The target is a DUF6881 domain-containing protein from Clostridiaceae.

Target sequence: MQYLFVTWEHNFKDEPKEFYMELDDTRFQERVLEIFEDGEVAYATTTEEYNTFLAKESYPSIEEINSTEEFRAALITKEEFEKAWKNRDKQK

Starting binder sequence: SRAERAERRREAIEKVKELIKEGKGLEEILDELQKYYKSQGINISKEEALKILYFIFAILGGISKKEFEKVLEQ

The two are predicted to dock like this:
């Protein structure tokens, strides 16, 4: 498993700015958490969707994500991901 | 709503995948994204449509790397 934190710089009114992602060894998404500027969240797992859904394609490399100025992806620890994931229900 | 936003994402992804299957190039795909968002009450520029295409590829995982590269070659 690999864990990513991604930020997105944009001026869209209703799109999230922060993402926490869990990827398997083939870079398919197992969990995603999207965080909006107002603190609301969207998330998905293989069995649950709340205002978003899991990617159906394998994820690009961190270098590919960072190739544009608007995205910044970084590896995080499982512990960092689990902390954000555990707290997602507080934003419902 | 957030649910409506998620559905727009699904429809945008499916539209892009259909256009790639039809052999459409980057300019046509951006035009169709602009038309789609306008039909949803959202006016976007060509640059904003390109950002959405990158978002579909890089974050939403809605199209494959091979599909994305094919678009950029046309």
């Amino acid at each position: 498993m690999q864990y990513l934190f991604v930020t997105w710089e944009h001026n869209f009114k209703d799109e999230p700015k922060e993402f926490y992602m869990e990827l398997d060894d083939t870079r398919f998404q197992e969990r995603v958490l999207e965080i909006f500027e107002d603190g609301e969240v969207a998330y998905a797992t293989t069995t649950e969707e709340y205002n978003t859904f899991l990617a159906k394609e394998s994820y690009p490399s961190i270098e590919e994500i960072n190739s544009t100025e608007e995205f910044r992806a970084a590896l995080i620890t499982k512990e960092e991901f689990e902390k954000a994931w555990k707290n997602r229900d507080k934003q419902k | 709503s957030r649910a409506e936003r998620a559905e727009r994402r699904r429809e945008a992804i499916e539209k892009v995948k259909e256009l790639i299957k039809e052999g459409k190039g980057l300019e046509e795909i951006l035009d169709e994204l602009q038309k789609y968002y306008k039909s949803q009450g959202i006016n976007i520029s060509k640059e904003e449509a390109l950002k959405i295409l990158y978002f579909i590829f890089a974050i939403l995982g809605g199209i494959s790397k091979k599909e994305f590269e094919k678009v950029l070659e046309q």

Every structure here, and every gain, loss or tie, is computed rather than measured.

What do the replacements I52T/Y54F do to the starting binder?

Prediction: The variant scores about level with the start, which remains the working design. In helix 3, the smaller threonine loses contact with target F12, while phenylalanine lies against target T68 and F71 as tyrosine does.

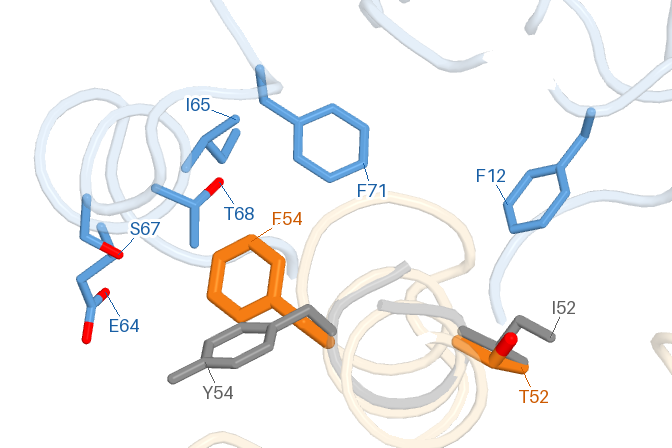
I52T/Y54F, with old side chains gray, new ones orange, and target residues including F12, T68 and F71 blue. These views use one predicted model apiece and draw its polar contacts as dashes; only those that persist from model to model count as bonds in the text.

How does R8H/F55V/I59L compare?

Prediction: Affinity is expected to stay about the same, and nothing is adopted. In helix 3, valine no longer reaches target F19, while leucine trades target M21 for V6 and W8, possibly compensating. Histidine in helix 1 gives up only a glancing contact with target D14.

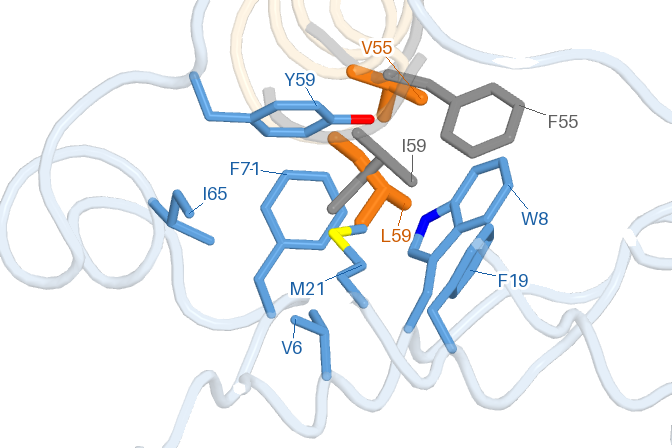
F55V/I59L beside target V6, W8, F19 and M21.

What follows from F57Y/A58L?

Prediction: This pair is expected to enhance affinity and enters the working design. Tyrosine keeps target P60 and adds a hydrogen bond to target E64. Leucine settles against target P60, I65 and F71, which alanine only grazes, so helix 3 probably covers this hydrophobic patch more fully.

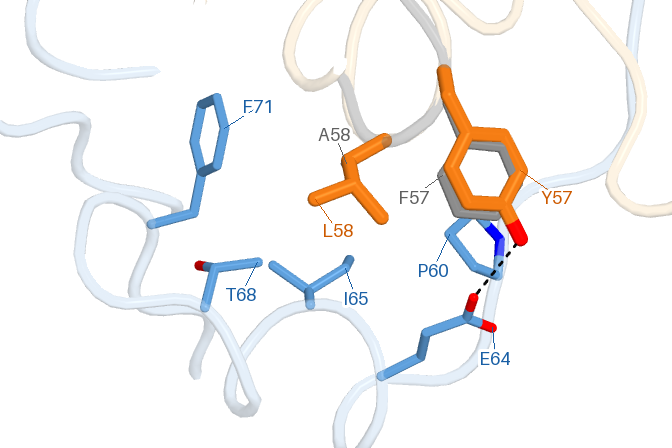
F57Y/A58L with target P60, E64, I65 and F71.

Where does R5G/R10M/E48L land?

Prediction: It scores below the working design. Glycine gives up arginine's packing and its salt bridge to target D14, and may loosen helix 1. Methionine loses the bridge to target E49, while leucine in helix 3 preserves contact with target F12.

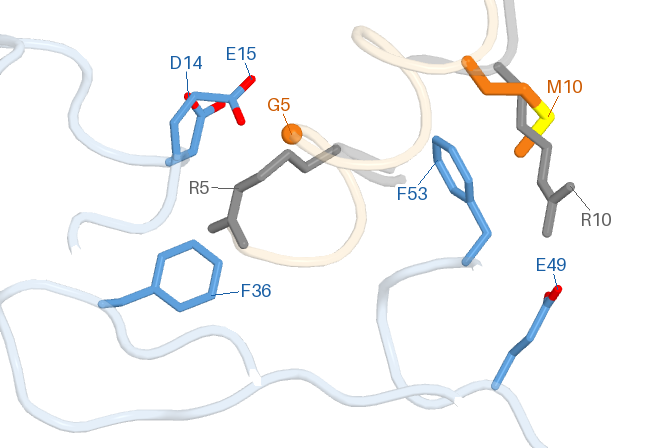
R5G/R10M near target D14, E15, E49 and F53.

What happens with R5K/L58W/I59Y?

Prediction: The variant is predicted to bind more weakly. Lysine pairs with target E34 instead of D14. Both aromatics reach more of the target, tyrosine hydrogen-bonding to E34, but binder G61 loses its backbone hydrogen bonds to target K56 and E57. The added bulk may displace that loop.

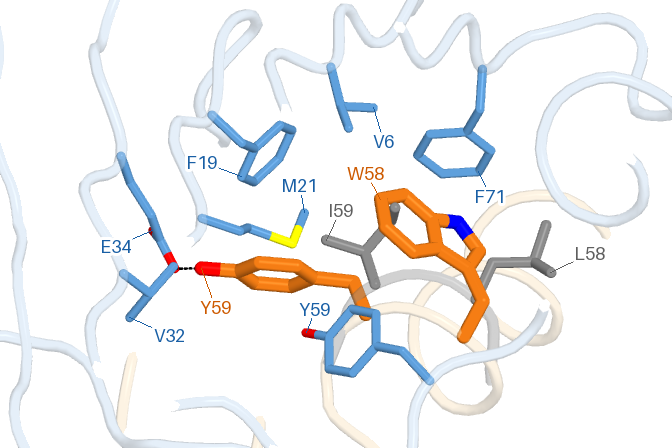
L58W/I59Y among target V6, M21, E34 and Y59.

How does R5W/R10F fare?

Prediction: It is inferior by the score. Tryptophan spreads over target D14, E15, P16 and F36, and phenylalanine retains target F53, but the salt bridges to target D14 and E49 disappear. Removing both positive charges may suit this acidic surface poorly.

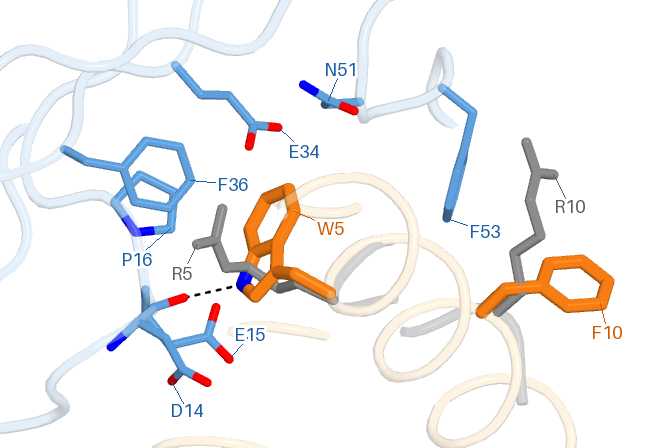
R5W/R10F facing target D14, E15, F36 and F53.

What is the effect of R5A/I29V/I52L?

Prediction: The variant scores above the working design and takes its place. Alanine merely brushes target D14, valine in helix 2 makes no lasting target contact, and leucine keeps target F12. These contacts do not explain the gain, though they show that binder R5 is dispensable here.

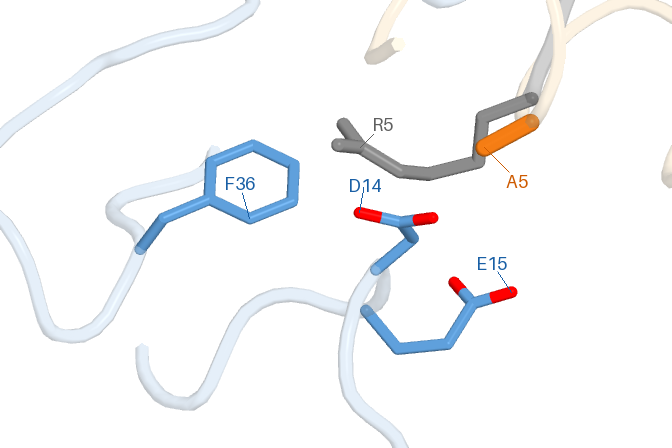
R5A next to target D14, E15 and F36.

What comes of A3V/E48N/L58I?

Prediction: These replacements are expected to reduce affinity. Binder position 3 loses its backbone hydrogen bond to target N51, while asparagine maintains contact with target F12. Isoleucine touches target T68 instead of P60, perhaps because it branches closer to the backbone than leucine.

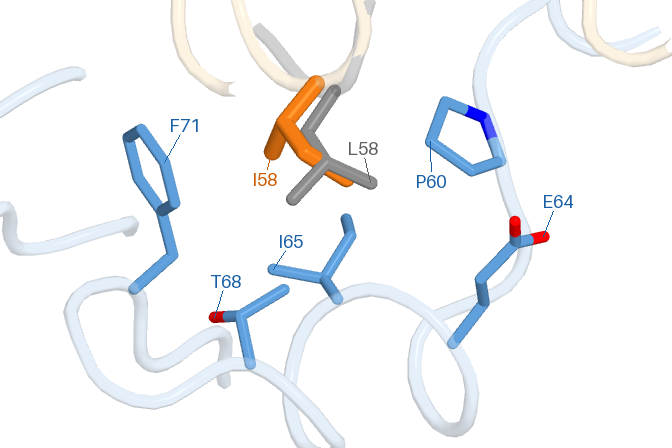
L58I with target P60, I65, T68 and F71.

How does the binder respond to I59M/E67F?

Prediction: Weaker binding is predicted. Methionine keeps isoleucine's partners and adds target V6, while phenylalanine in helix 4 removes a negative charge near target E57. Both look harmless, so the contacts leave this loss unexplained.

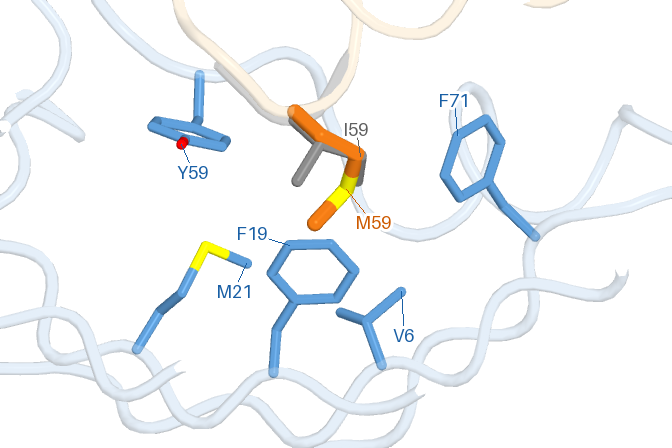
I59M amid target V6, F19, M21 and F71.

What does R2E/I59N do?

Prediction: It scores below the working design. Near the start of helix 1, salt bridges to target D14, D38 and E40 give way to likely repulsion from D38 and E40. Asparagine loses target M21 and puts a polar amide against target F19 and F71, probably a poor match.

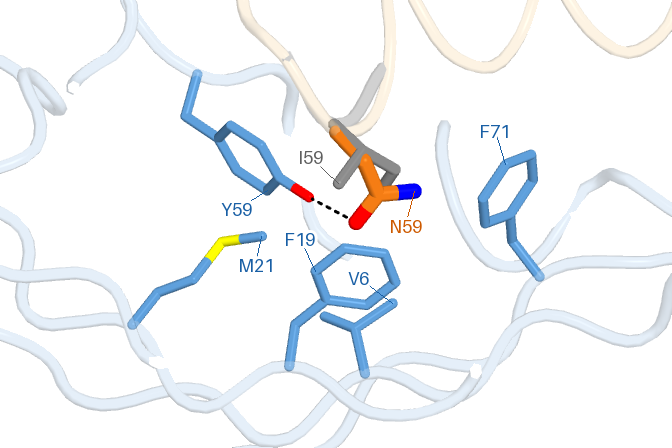
I59N beside target F19, M21, Y59 and F71.

Where does A3P/A6N leave the binder?

Prediction: It is predicted to bind more tightly, and both replacements carry forward. Each new residue rests against target N51, although binder position 3 loses its backbone hydrogen bond there. Binder A5 now packs against target D14. Proline often suits a helix's first turn and may steady this end.

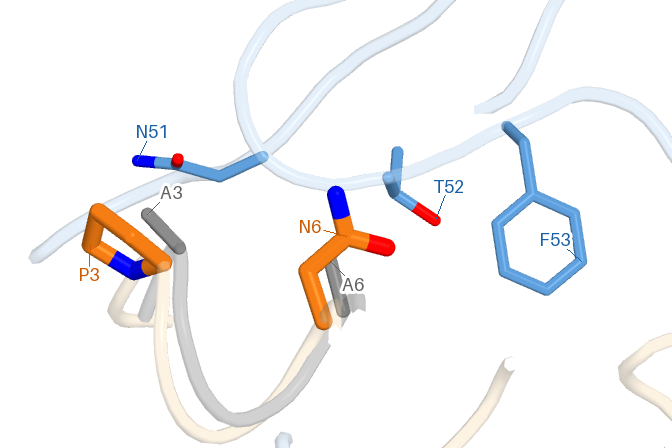
A3P/A6N along target N51, T52 and F53.

How does K15L/K51M/Y54R compare?

Prediction: Superior by the score, it becomes the working design. In helix 3, methionine lies against target W8, F12 and E70, where lysine makes little contact, plausibly because a nonpolar chain suits those rings. Arginine exchanges contact with target T68 for a salt bridge to target E70. Binder position 15 stays off the interface.

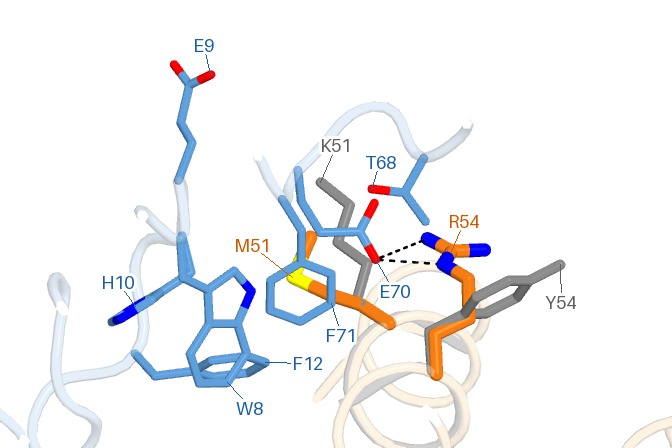
K51M/Y54R with target W8, F12, T68 and E70.

What results from E48M/M51I/L58Y?

Prediction: The combination is expected to reduce affinity. Methionine at binder position 48 keeps target F12, but isoleucine loses target E70, and tyrosine shifts from target P60 to T68. That shift echoes L58I, suggesting that leucine fits this site better.

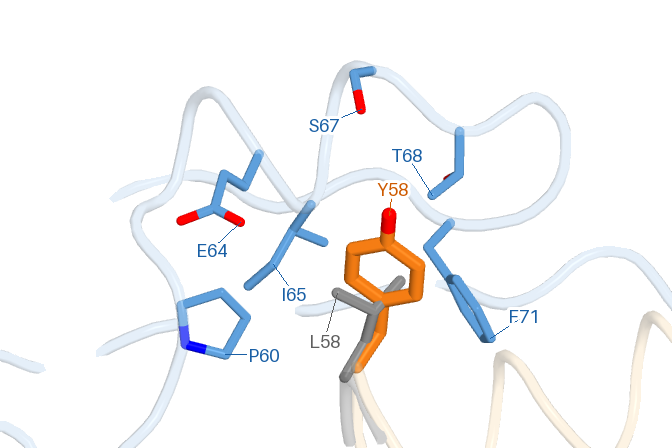
L58Y near target P60, E64, I65 and T68.

What about E48W/R54F/F55M?

Prediction: This variant scores far below the working design. Tryptophan adds target W8 and H10, but binder M51 and L52 both lose target F12, perhaps crowded out. Phenylalanine cannot form the salt bridge to target E70, and methionine at binder position 55 exchanges target F19 for E15.

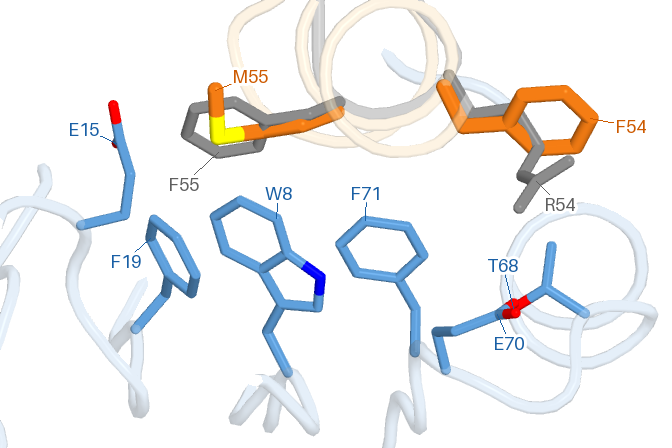
R54F/F55M facing target W8, F19, T68 and E70.

What happens with R9Y/F55Y?

Prediction: Binding is predicted to weaken. In helix 1, tyrosine hydrogen-bonds to target E15 but forfeits arginine's salt bridges to target E15 and E34 and its hydrogen bond to T52. Binder Y55 keeps the same aromatic partners. The lost charge is a likely cause, although burying a hydroxyl could also cost something.

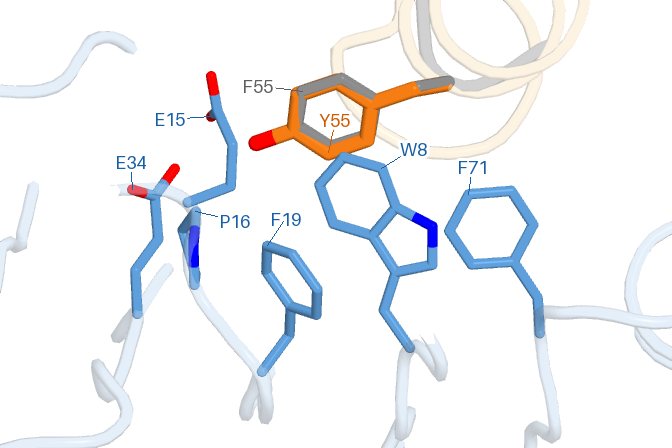
F55Y among target W8, F19 and F71.

How does A5D/R9Y/I59W fare?

Prediction: It is expected to reduce affinity sharply. Binder R9's salt bridges vanish again, and aspartate brings negative charge near target D14. Tryptophan loses target F19 while reaching V6 and I65, suggesting that its large ring sits differently from isoleucine.

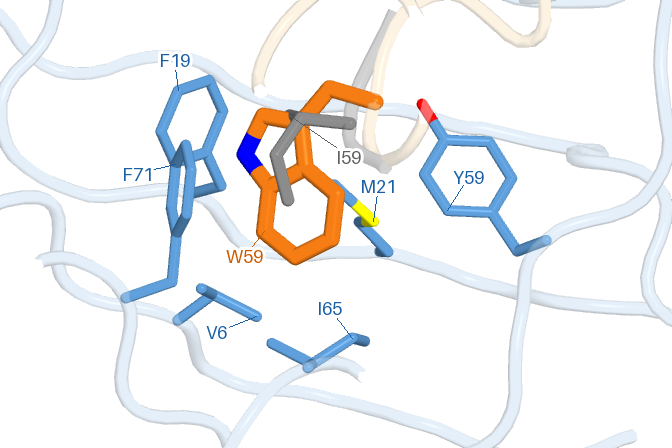
I59W with target V6, F19, M21 and I65.

What follows from F55N/I59W?

Prediction: The variant is predicted to bind much more weakly. Asparagine loses target F19, and tryptophan loses target F71. Binder R9 also parts from target F53 and loses its bridge to target E15, so disturbing this hydrophobic center may unsettle helix 1 too.

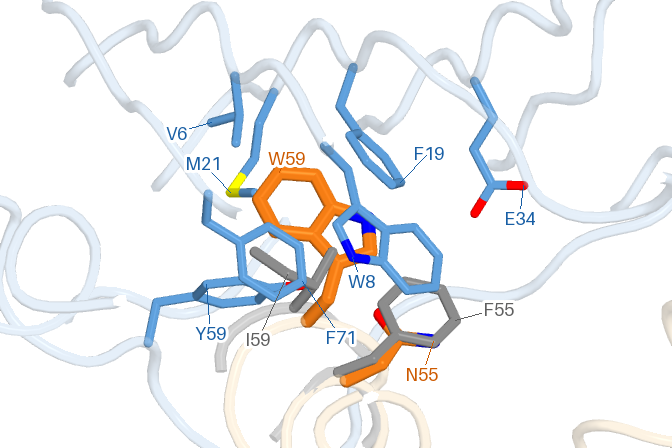
F55N/I59W amid target W8, F19, M21 and F71.

What is the effect of P3A/R54Y?

Prediction: Restoring these starting residues is inferior by the score. Alanine only skims target N51, and tyrosine returns to target T68 at the expense of the bridge to E70. This supports keeping binder P3 and R54 without separating their contributions.

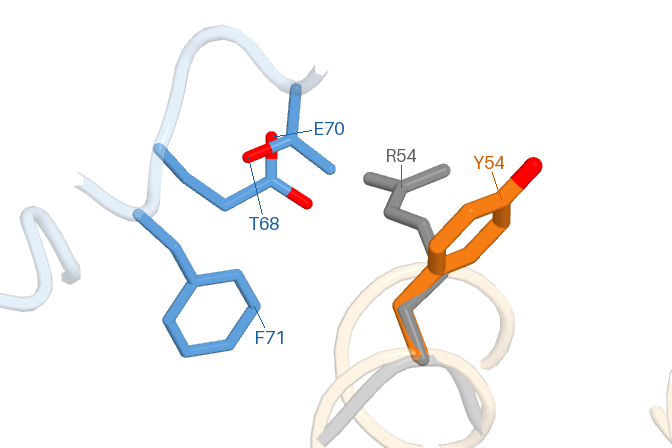
R54Y beside target T68, E70 and F71.

Where does R10K/I44V land?

Prediction: It roughly ties with the working design, which stays unchanged. Lysine keeps target F53 but loses the salt bridge to target E49, suggesting that this bridge matters little. Valine, in a binder loop, grazes target F12 just as isoleucine does.

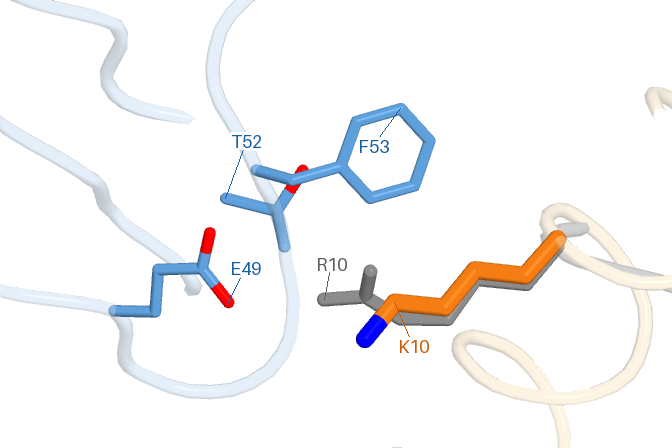
R10K near target E49, T52 and F53.

The best design overall carries A3P/R5A/A6N/K15L/I29V/K51M/I52L/Y54R/F57Y/A58L. It scores far above the start, and its interface is predicted with confidence.

Final binder sequence: SRPEANERRREAIELVKELIKEGKGLEEVLDELQKYYKSQGINISKEEALMLLRFIYLILGGISKKEFEKVLEQ

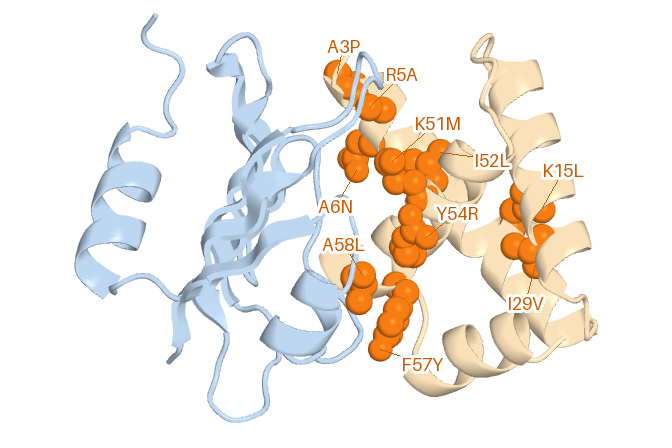
The final complex, with the target pale blue, the binder pale orange, and side chains that differ from the start as orange spheres.

Against this target, the predictions favor a positively charged helix 1 and a largely hydrophobic face on helix 3, although each preference is inferred from replacements made in groups. In helix 1, they favor arginine at position 2 for target D14, D38 and E40, and at position 9 for target E15 and E34. Binder P3 and N6 sit well against target N51, alanine suffices at position 5, and position 10 accepts arginine or lysine beside target F53.

In helix 3, they favor binder M51, L52, F55, L58 and I59 over the nonpolar surface formed by target W8, F12, F19, M21, P60, I65 and F71. At its edge, binder R54 and Y57 supply polar partners for target E70 and E64, while the backbone of binder G61 pairs with target K56 and E57.

The predictions disfavor removing the charge at binder positions 2 or 9, placing asparagine at 55 or 59, and putting large aromatics at 58 or 59. Valine at 55 with leucine at 59 is tolerated, but a side chain that touches more of the target does not necessarily give a better design.